The target is CyaY from Acidiferrobacter sp., an iron donor protein of the bacterial frataxin family. The site lies on a set of its beta strands and their adjoining loops, and the binder is a nanobody.

Here is the target sequence: MISNGDYERQAHAMLERIEQAIETHAPEIEFETEDEILTLEFPDDSRIIINKQRPLKQIWLAARAGGFHYDYDSAAQQWVRDGGHELLADLETFASRQLQKPVRLR

And here is the starting nanobody: DVQLQESGGGLVQAGGSLRLSCAASGSLSDFFRVGWWRQAPGKEREFVARINIYGTIKLADSVKGRFTISIDSAENTLALQMNRLKPEDTAVYYCFALDVYRYWGQGTQVTVSS

A model of the two together, with the target as the first chain:
Amino acid sequence: MISNGDYERQAHAMLERIEQAIETHAPEIEFETEDEILTLEFPDDSRIIINKQRPLKQIWLAARAGGFHYDYDSAAQQWVRDGGHELLADLETFASRQLQKPVRLR
Amino acid sequence: DVQLQESGGGLVQAGGSLRLSCAASGSLSDFFRVGWWRQAPGKEREFVARINIYGTIKLADSVKGRFTISIDSAENTLALQMNRLKPEDTAVYYCFALDVYRYWGQGTQVTVSS
């Protein structure tokens, strides 16, 4: 089980990685981070919201497609949900649909 | 498909108080942010106050010390207590809630006479 300190480091790193990836690869998606709640804003006025859920040591993601909860897999160094779905891959899929064009984040 | 309905607006003399309420068709605790914006005639809509999902409150500098924002979970209502009102507070006040989409109420008029 990931420690509280490791959770905080890995969750912070993932949120920063997402921000940097958007700036680099999809600058038409605007974002704002407030109190560790990352909001991606799309031209159609929809959003994707990504936030920390500290008591559960998770990252939560809300998109048009629904709500998703990710746990850190230390061996894979990835944030994953049921079925092995990785957070950045999911985010690419959800963002591509809401932007209506392909989004790559790496 | 969230519906928001404001109430509590009206005419009040400077120095007075009003309490605005916003009722929501869905649970207010499910939104990442809820709050209030206002729009005076001929001006752009401006931020007043918000609460995020962690309970963190933000207020515009112009209303700090005079306005208080709160959620009544039992009544599922968002409130804005406005004290020491000034003519500059005259505006239509809008409740807003944010998840994947941003939802606005119809607005309630607040008029502060000198």

Numbering runs sequentially along each chain, without an antibody scheme. The structures and binding effects that follow all come from computation, and none has been measured.

On the target, acidic Glu32, Glu34 and Asp35 lie to one side of the site, nonpolar Ile37, Ile49 and Ala62 in the middle, and Ser46, Arg47 and Arg64 to the other side. The starting nanobody meets this surface with all three binding loops, CDR1, CDR2 and CDR3. Every mutation is in the nanobody, and each mutant is compared with the parent sequence, meaning the best design so far.

We begin in CDR1 with Phe32 to Val, and predicted affinity rises sharply. The phenylalanine rests against the target's Ile49 and Ala62. Valine keeps Ile49 and exchanges Ala62 for Ile37, so a compact, branched side chain seems to fit these isoleucines better than a large ring. This mutant becomes the parent sequence.

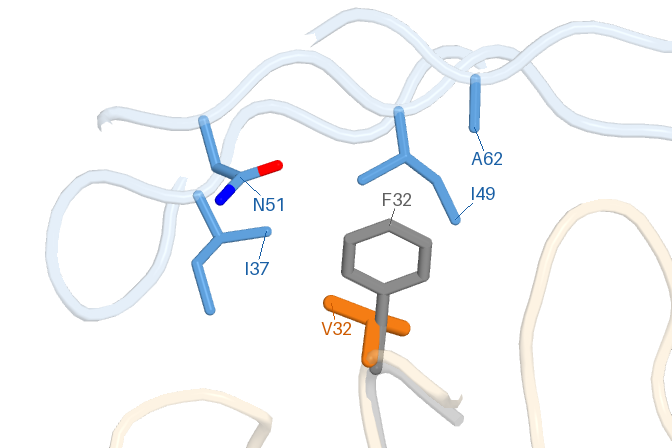
Phe32 to Val near the target's Ile37, Ile49 and Ala62, with the old side chain gray, the new one orange and target residues blue. Throughout, dashed lines are the polar contacts of just the one model drawn; the text goes by what most predictions agree on, which may be fewer bonds.

In CDR2, Tyr54 to Phe is predicted to be deleterious. The tyrosine lies against the target's Asp35 and Ile37 and hydrogen-bonds to the backbone of its Lys52. Phenylalanine retains only Ile37, which suggests that the hydroxyl helps anchor the ring. The tyrosine stays.

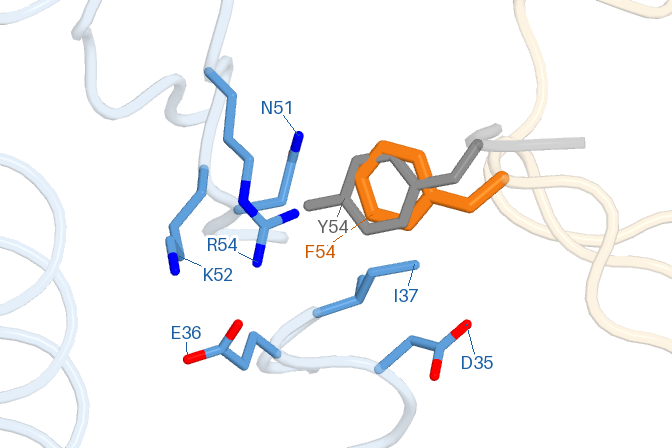
Tyr54 to Phe, with the target's Asp35, Ile37 and Lys52.

With Val100 to Pro, in CDR3, predicted affinity falls steeply. Val100 forms a backbone-to-backbone hydrogen bond with the target's Arg47, and its side chain meets Ala62 and Ala63. The mutant cannot be placed reliably on the target. Proline lacks an amide hydrogen and restricts the backbone, so it may disturb both that pairing and the side-chain fit.

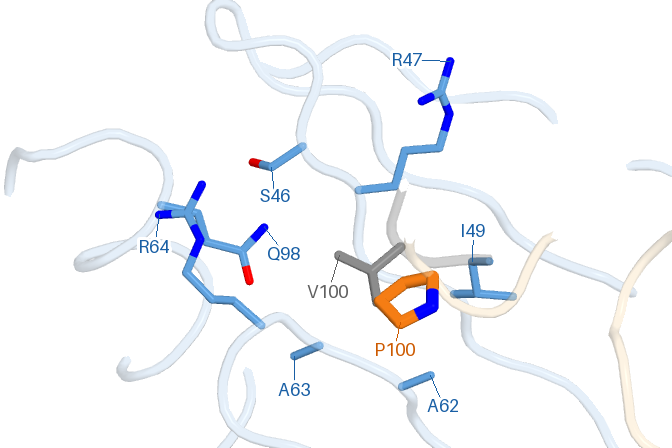
Val100 to Pro, with the target's Arg47, Ala62 and Ala63.

Val32 to Thr is predicted to be strongly deleterious, and yields no trustworthy model of the complex. Threonine has nearly the shape of valine, with a hydroxyl replacing a methyl. The target's Ile37 and Ile49 offer that hydroxyl no side-chain partner, so polarity is the likely cost.

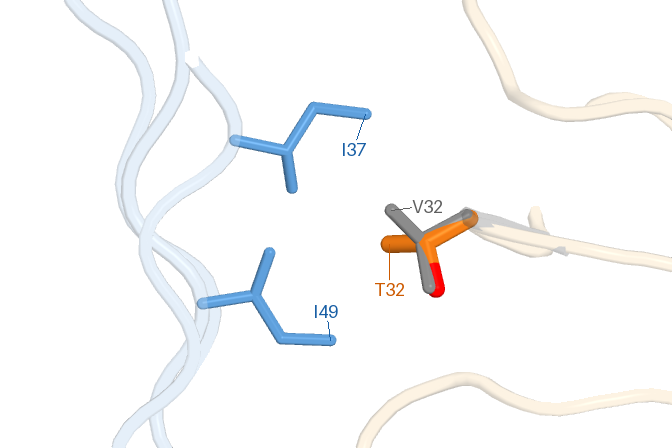
Val32 to Thr, laid onto the parent's pose, beside the target's Ile37 and Ile49.

For Val100 to Gln, the prediction is a large fall in affinity, with the binding geometry left uncertain. Glutamine could in principle keep the backbone bond to the target's Arg47. Its longer, polar side chain is presumably a poor match for Ala62 and Ala63.

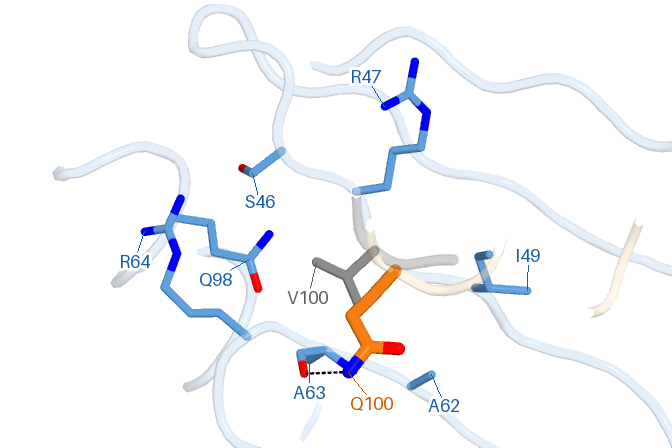
Val100 to Gln, with the target's Arg47, Ala62 and Ala63.

Changing Tyr54 to Lys lowers predicted affinity greatly, and no dependable pose emerges. A positive charge might seem attractive near the target's Asp35. But lysine gives up both the ring that covers Ile37 and the hydroxyl that can bond to the Lys52 backbone, and charge apparently does not compensate.

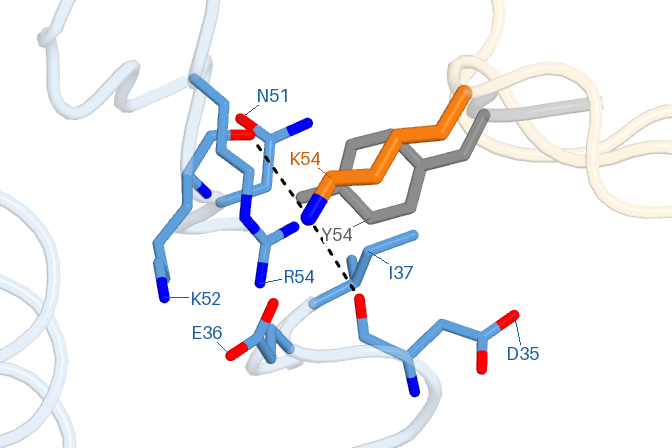
Tyr54 to Lys, with the target's Asp35, Ile37 and Lys52.

Next door, Ile53 to Gly is predicted to be highly deleterious, leaving the nanobody's placement unresolved. The isoleucine only grazes the target's Ile37 and Asn51, so its contacts do not explain so large an effect. Perhaps it supports the shape of CDR2, which glycine would loosen.

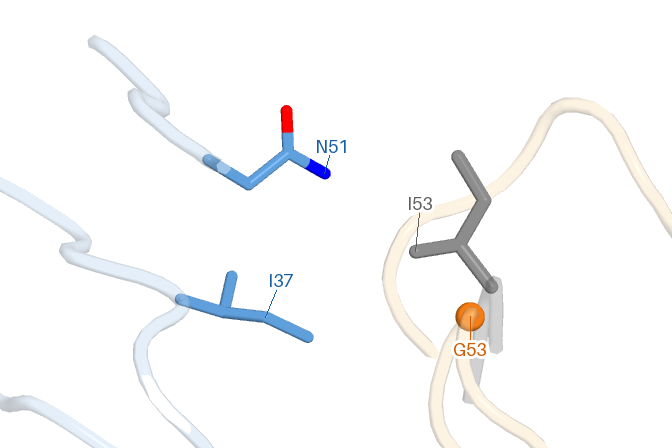
Ile53 to Gly, with the target's Ile37 and Asn51.

Val100 to Met brings a steep fall in predicted affinity, without a reliable model. Methionine is nonpolar, so hydrophobicity alone is not enough here. The target's Ala62 and Ala63 may leave room only for something short while the backbone is paired with Arg47.

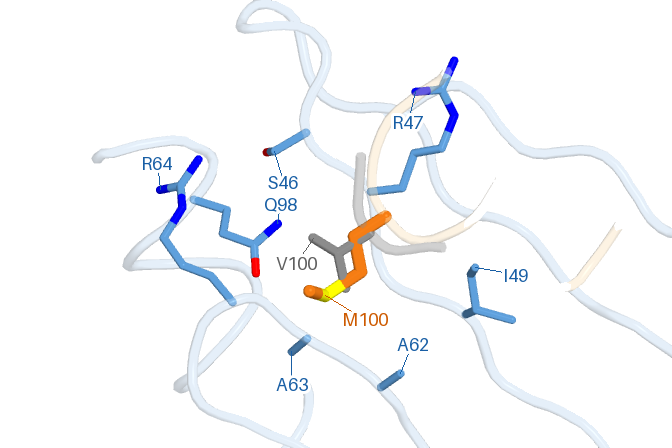
Val100 to Met, with the target's Arg47, Ala62 and Ala63.

One position along, Tyr101 to Phe is predicted to be neutral. Both rings lean on the target's Ser46, and phenylalanine also touches Arg64. This hydroxyl appears dispensable, but with no clear gain, the parent sequence keeps its tyrosine.

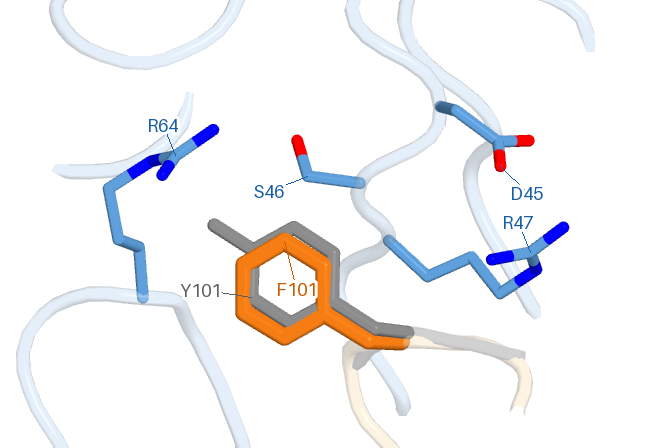
Tyr101 to Phe, with the target's Ser46 and Arg64.

When we take Tyr101 to Thr, predicted affinity falls a long way, and the complex cannot be modelled with confidence. Threonine offers a hydroxyl but no ring. Together with the phenylalanine mutant, this suggests that the broad aromatic surface is what counts against the target's Ser46.

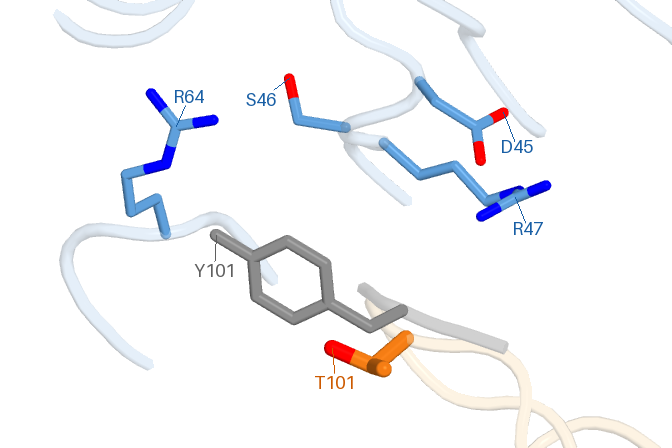
Tyr101 to Thr, with the target's Ser46 and Arg64.

Leu98 to Asn, also in CDR3, is predicted to be severely deleterious and gives no settled pose. The leucine lies against the target's Arg47, whose side chain has a hydrocarbon stretch beneath its charged tip. Asparagine is close in size but polar, and probably makes a poorer cover for it.

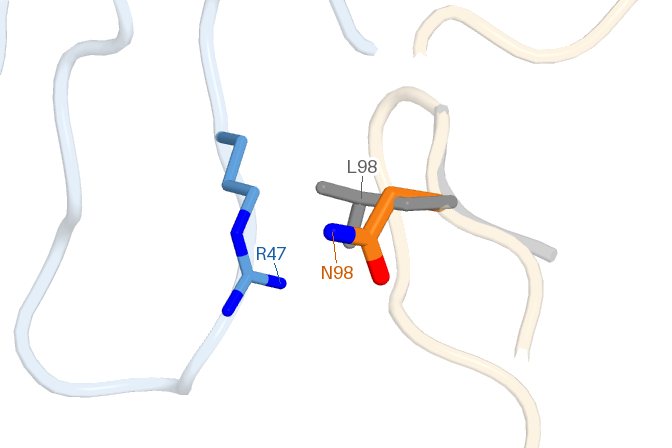
Leu98 to Asn, with the target's Arg47.

Back in CDR2, Thr56 to Pro makes predicted affinity fall heavily, with no convincing placement. The threonine hydrogen-bonds to the target's Asp35. Proline cannot donate that bond, but it also constrains the backbone, and this mutant alone cannot separate the two effects.

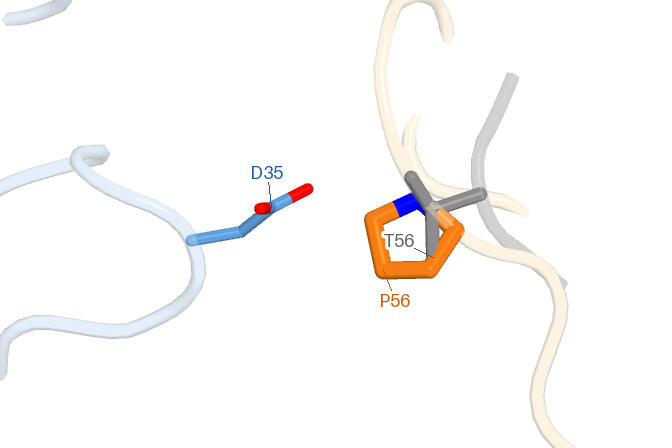
Thr56 to Pro, laid onto the parent's pose, beside the target's Asp35.

Val32 to Pro is predicted to be deleterious. Proline keeps the target's Ile49 but loses Ile37. Elsewhere, the nanobody's Asp30 gains contact with the target's Trp60, its Ile53 with Asn51, and its Tyr54 hydrogen-bonds to the backbone of the target's Glu36. These additions apparently do not replace valine's fit against both isoleucines, so Val32 remains.

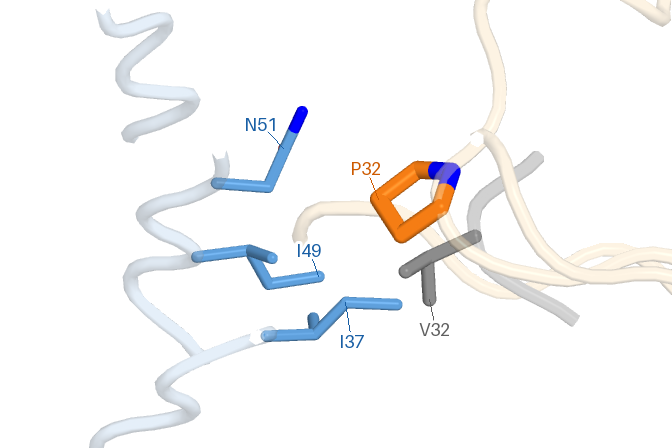
Val32 to Pro, with the target's Ile37, Ile49 and Asn51.

Putting in Val100 to Tyr causes a large fall in predicted affinity, and the pose is undetermined. A bulky ring probably crowds the target's Ala62 and Ala63 and strains the pairing with Arg47. Proline, glutamine, methionine and tyrosine all fare far worse than valine, pointing to a need for a small side chain on an ordinary backbone.

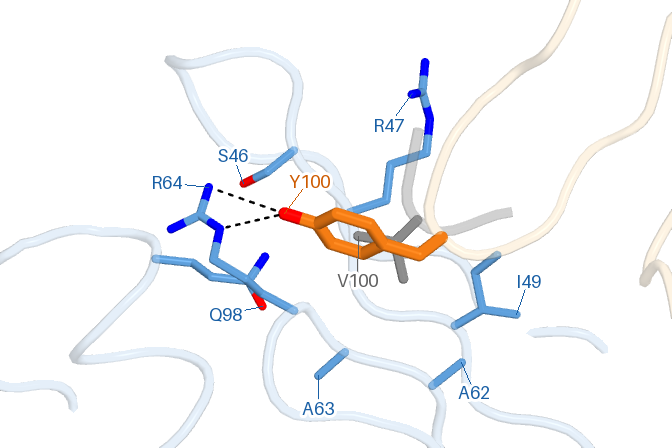
Val100 to Tyr, with the target's Arg47, Ala62 and Ala63.

Thr56 to Ile is predicted to be beneficial. Isoleucine trades the hydrogen bond with the target's Asp35 for simple contact with it, while the nanobody's Tyr54 loses its own contact there. Salt bridges appear from the nanobody's Arg50 to the target's Asp35, and from its Lys58 to the target's Glu34, and these may contribute. Since the threonine's bond is expendable, proline's trouble more likely lies in its shape or rigidity. Ile56 joins Val32 in the parent sequence.

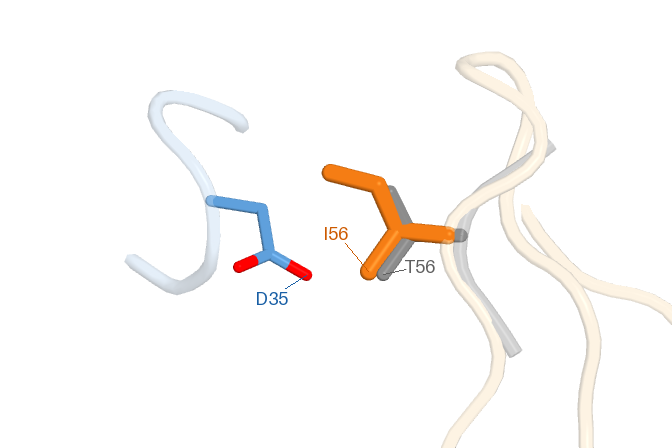
Thr56 to Ile, with the target's Asp35.

On this background we take Val32 to Phe, and predicted affinity falls sharply, with no credible pose. This restores the starting residue and gives up valine's fit against the target's Ile37 and Ile49. The preference for the smaller side chain holds with Ile56 present.

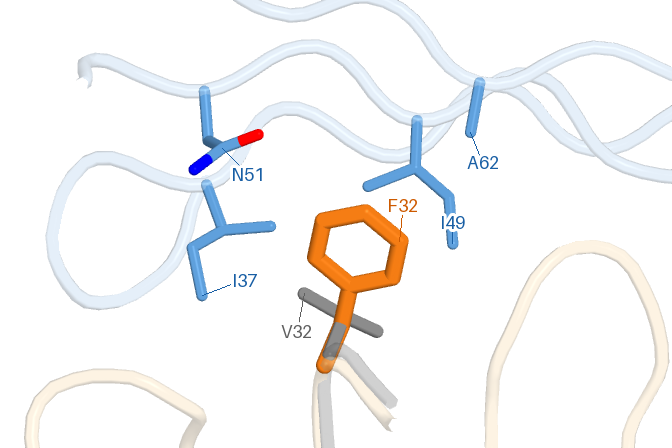
Val32 to Phe, with the target's Ile37, Ile49 and Ala62.

Tyr54 to Phe, repeated in this parent sequence, is predicted to be strongly deleterious. Here the tyrosine touches the target's Ile37 and Lys52 and hydrogen-bonds to Asn51 and the Lys52 backbone. Phenylalanine contacts Ile37 and Asn51 but makes neither bond. The penalty is larger than before, possibly because the hydroxyl is doing more.

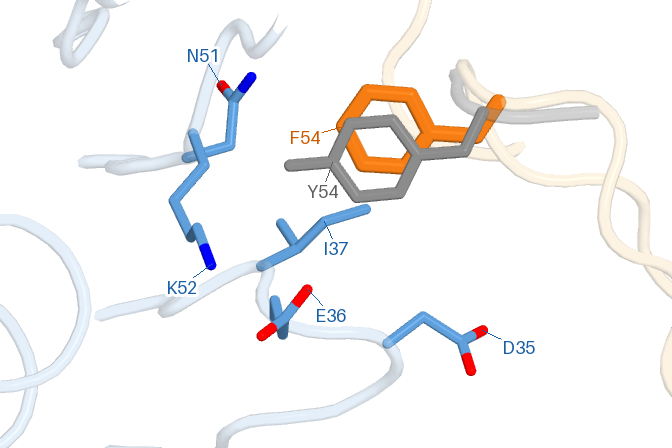
Tyr54 to Phe in the Ile56 background, with the target's Ile37, Asn51 and Lys52.

With Asp99 to Gly, in CDR3, predicted affinity rises. Both residues merely brush the target's Arg47 and Ile49, so local contacts do not explain the gain. Elsewhere, the nanobody's Ile53 settles against the target's Ile37 and Asn51, and its Arg50 loses the salt bridge to Asp35. Glycine may let the loop relax, or spare a charge near nonpolar Ile49. This mutation is kept.

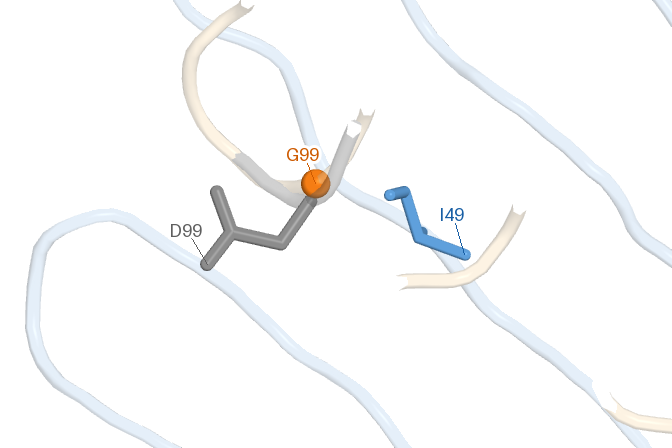
Asp99 to Gly, with the target's Ile49.

The best design therefore carries Phe32 to Val, Thr56 to Ile and Asp99 to Gly. Its predicted affinity is far above that of the starting nanobody, and its interface is modelled with confidence.

Here is its sequence: DVQLQESGGGLVQAGGSLRLSCAASGSLSDFVRVGWWRQAPGKEREFVARINIYGIIKLADSVKGRFTISIDSAENTLALQMNRLKPEDTAVYYCFALGVYRYWGQGTQVTVSS

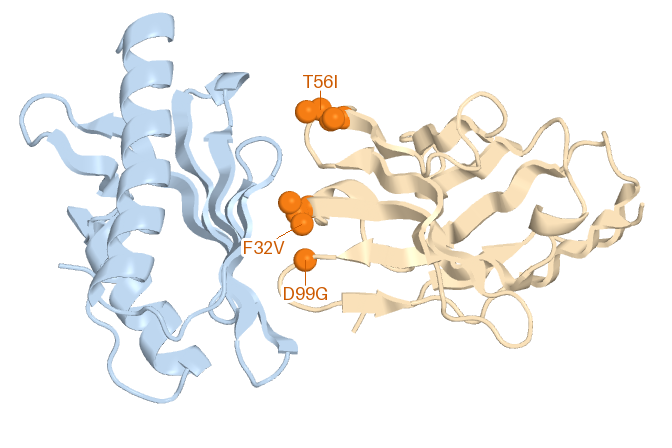
The whole final complex, with the target pale blue, the nanobody pale orange and the side chains that differ from the start as orange spheres.

So what does this target want from a binder? Against its Ile37 and Ile49, the predictions favor a small, branched, nonpolar residue, valine at nanobody position 32. They favor valine again at 100, beside the target's Ala62 and Ala63, with a backbone free to pair with Arg47. Around it, they prefer leucine at 98 against the target's Arg47, glycine over aspartate at 99, and an aromatic ring at 101 against its Ser46.

In CDR2, the predictions favor isoleucine at 53, tyrosine at 54 to cover the target's Ile37 and bond to its Lys52 backbone, and isoleucine at 56 beside its Asp35. In the final model, the nanobody's Arg33 and Arg50 form salt bridges with the target's Glu34, and its Asn52 hydrogen-bonds to Asp35, although no mutant tests these residues.

What the predictions disfavor in the nanobody is extra bulk at 32 or 100, polar replacements at 32, 98 or 100, proline at 32, 56 or 100, glycine at 53, and losing either the hydroxyl at 54 or the ring at 101.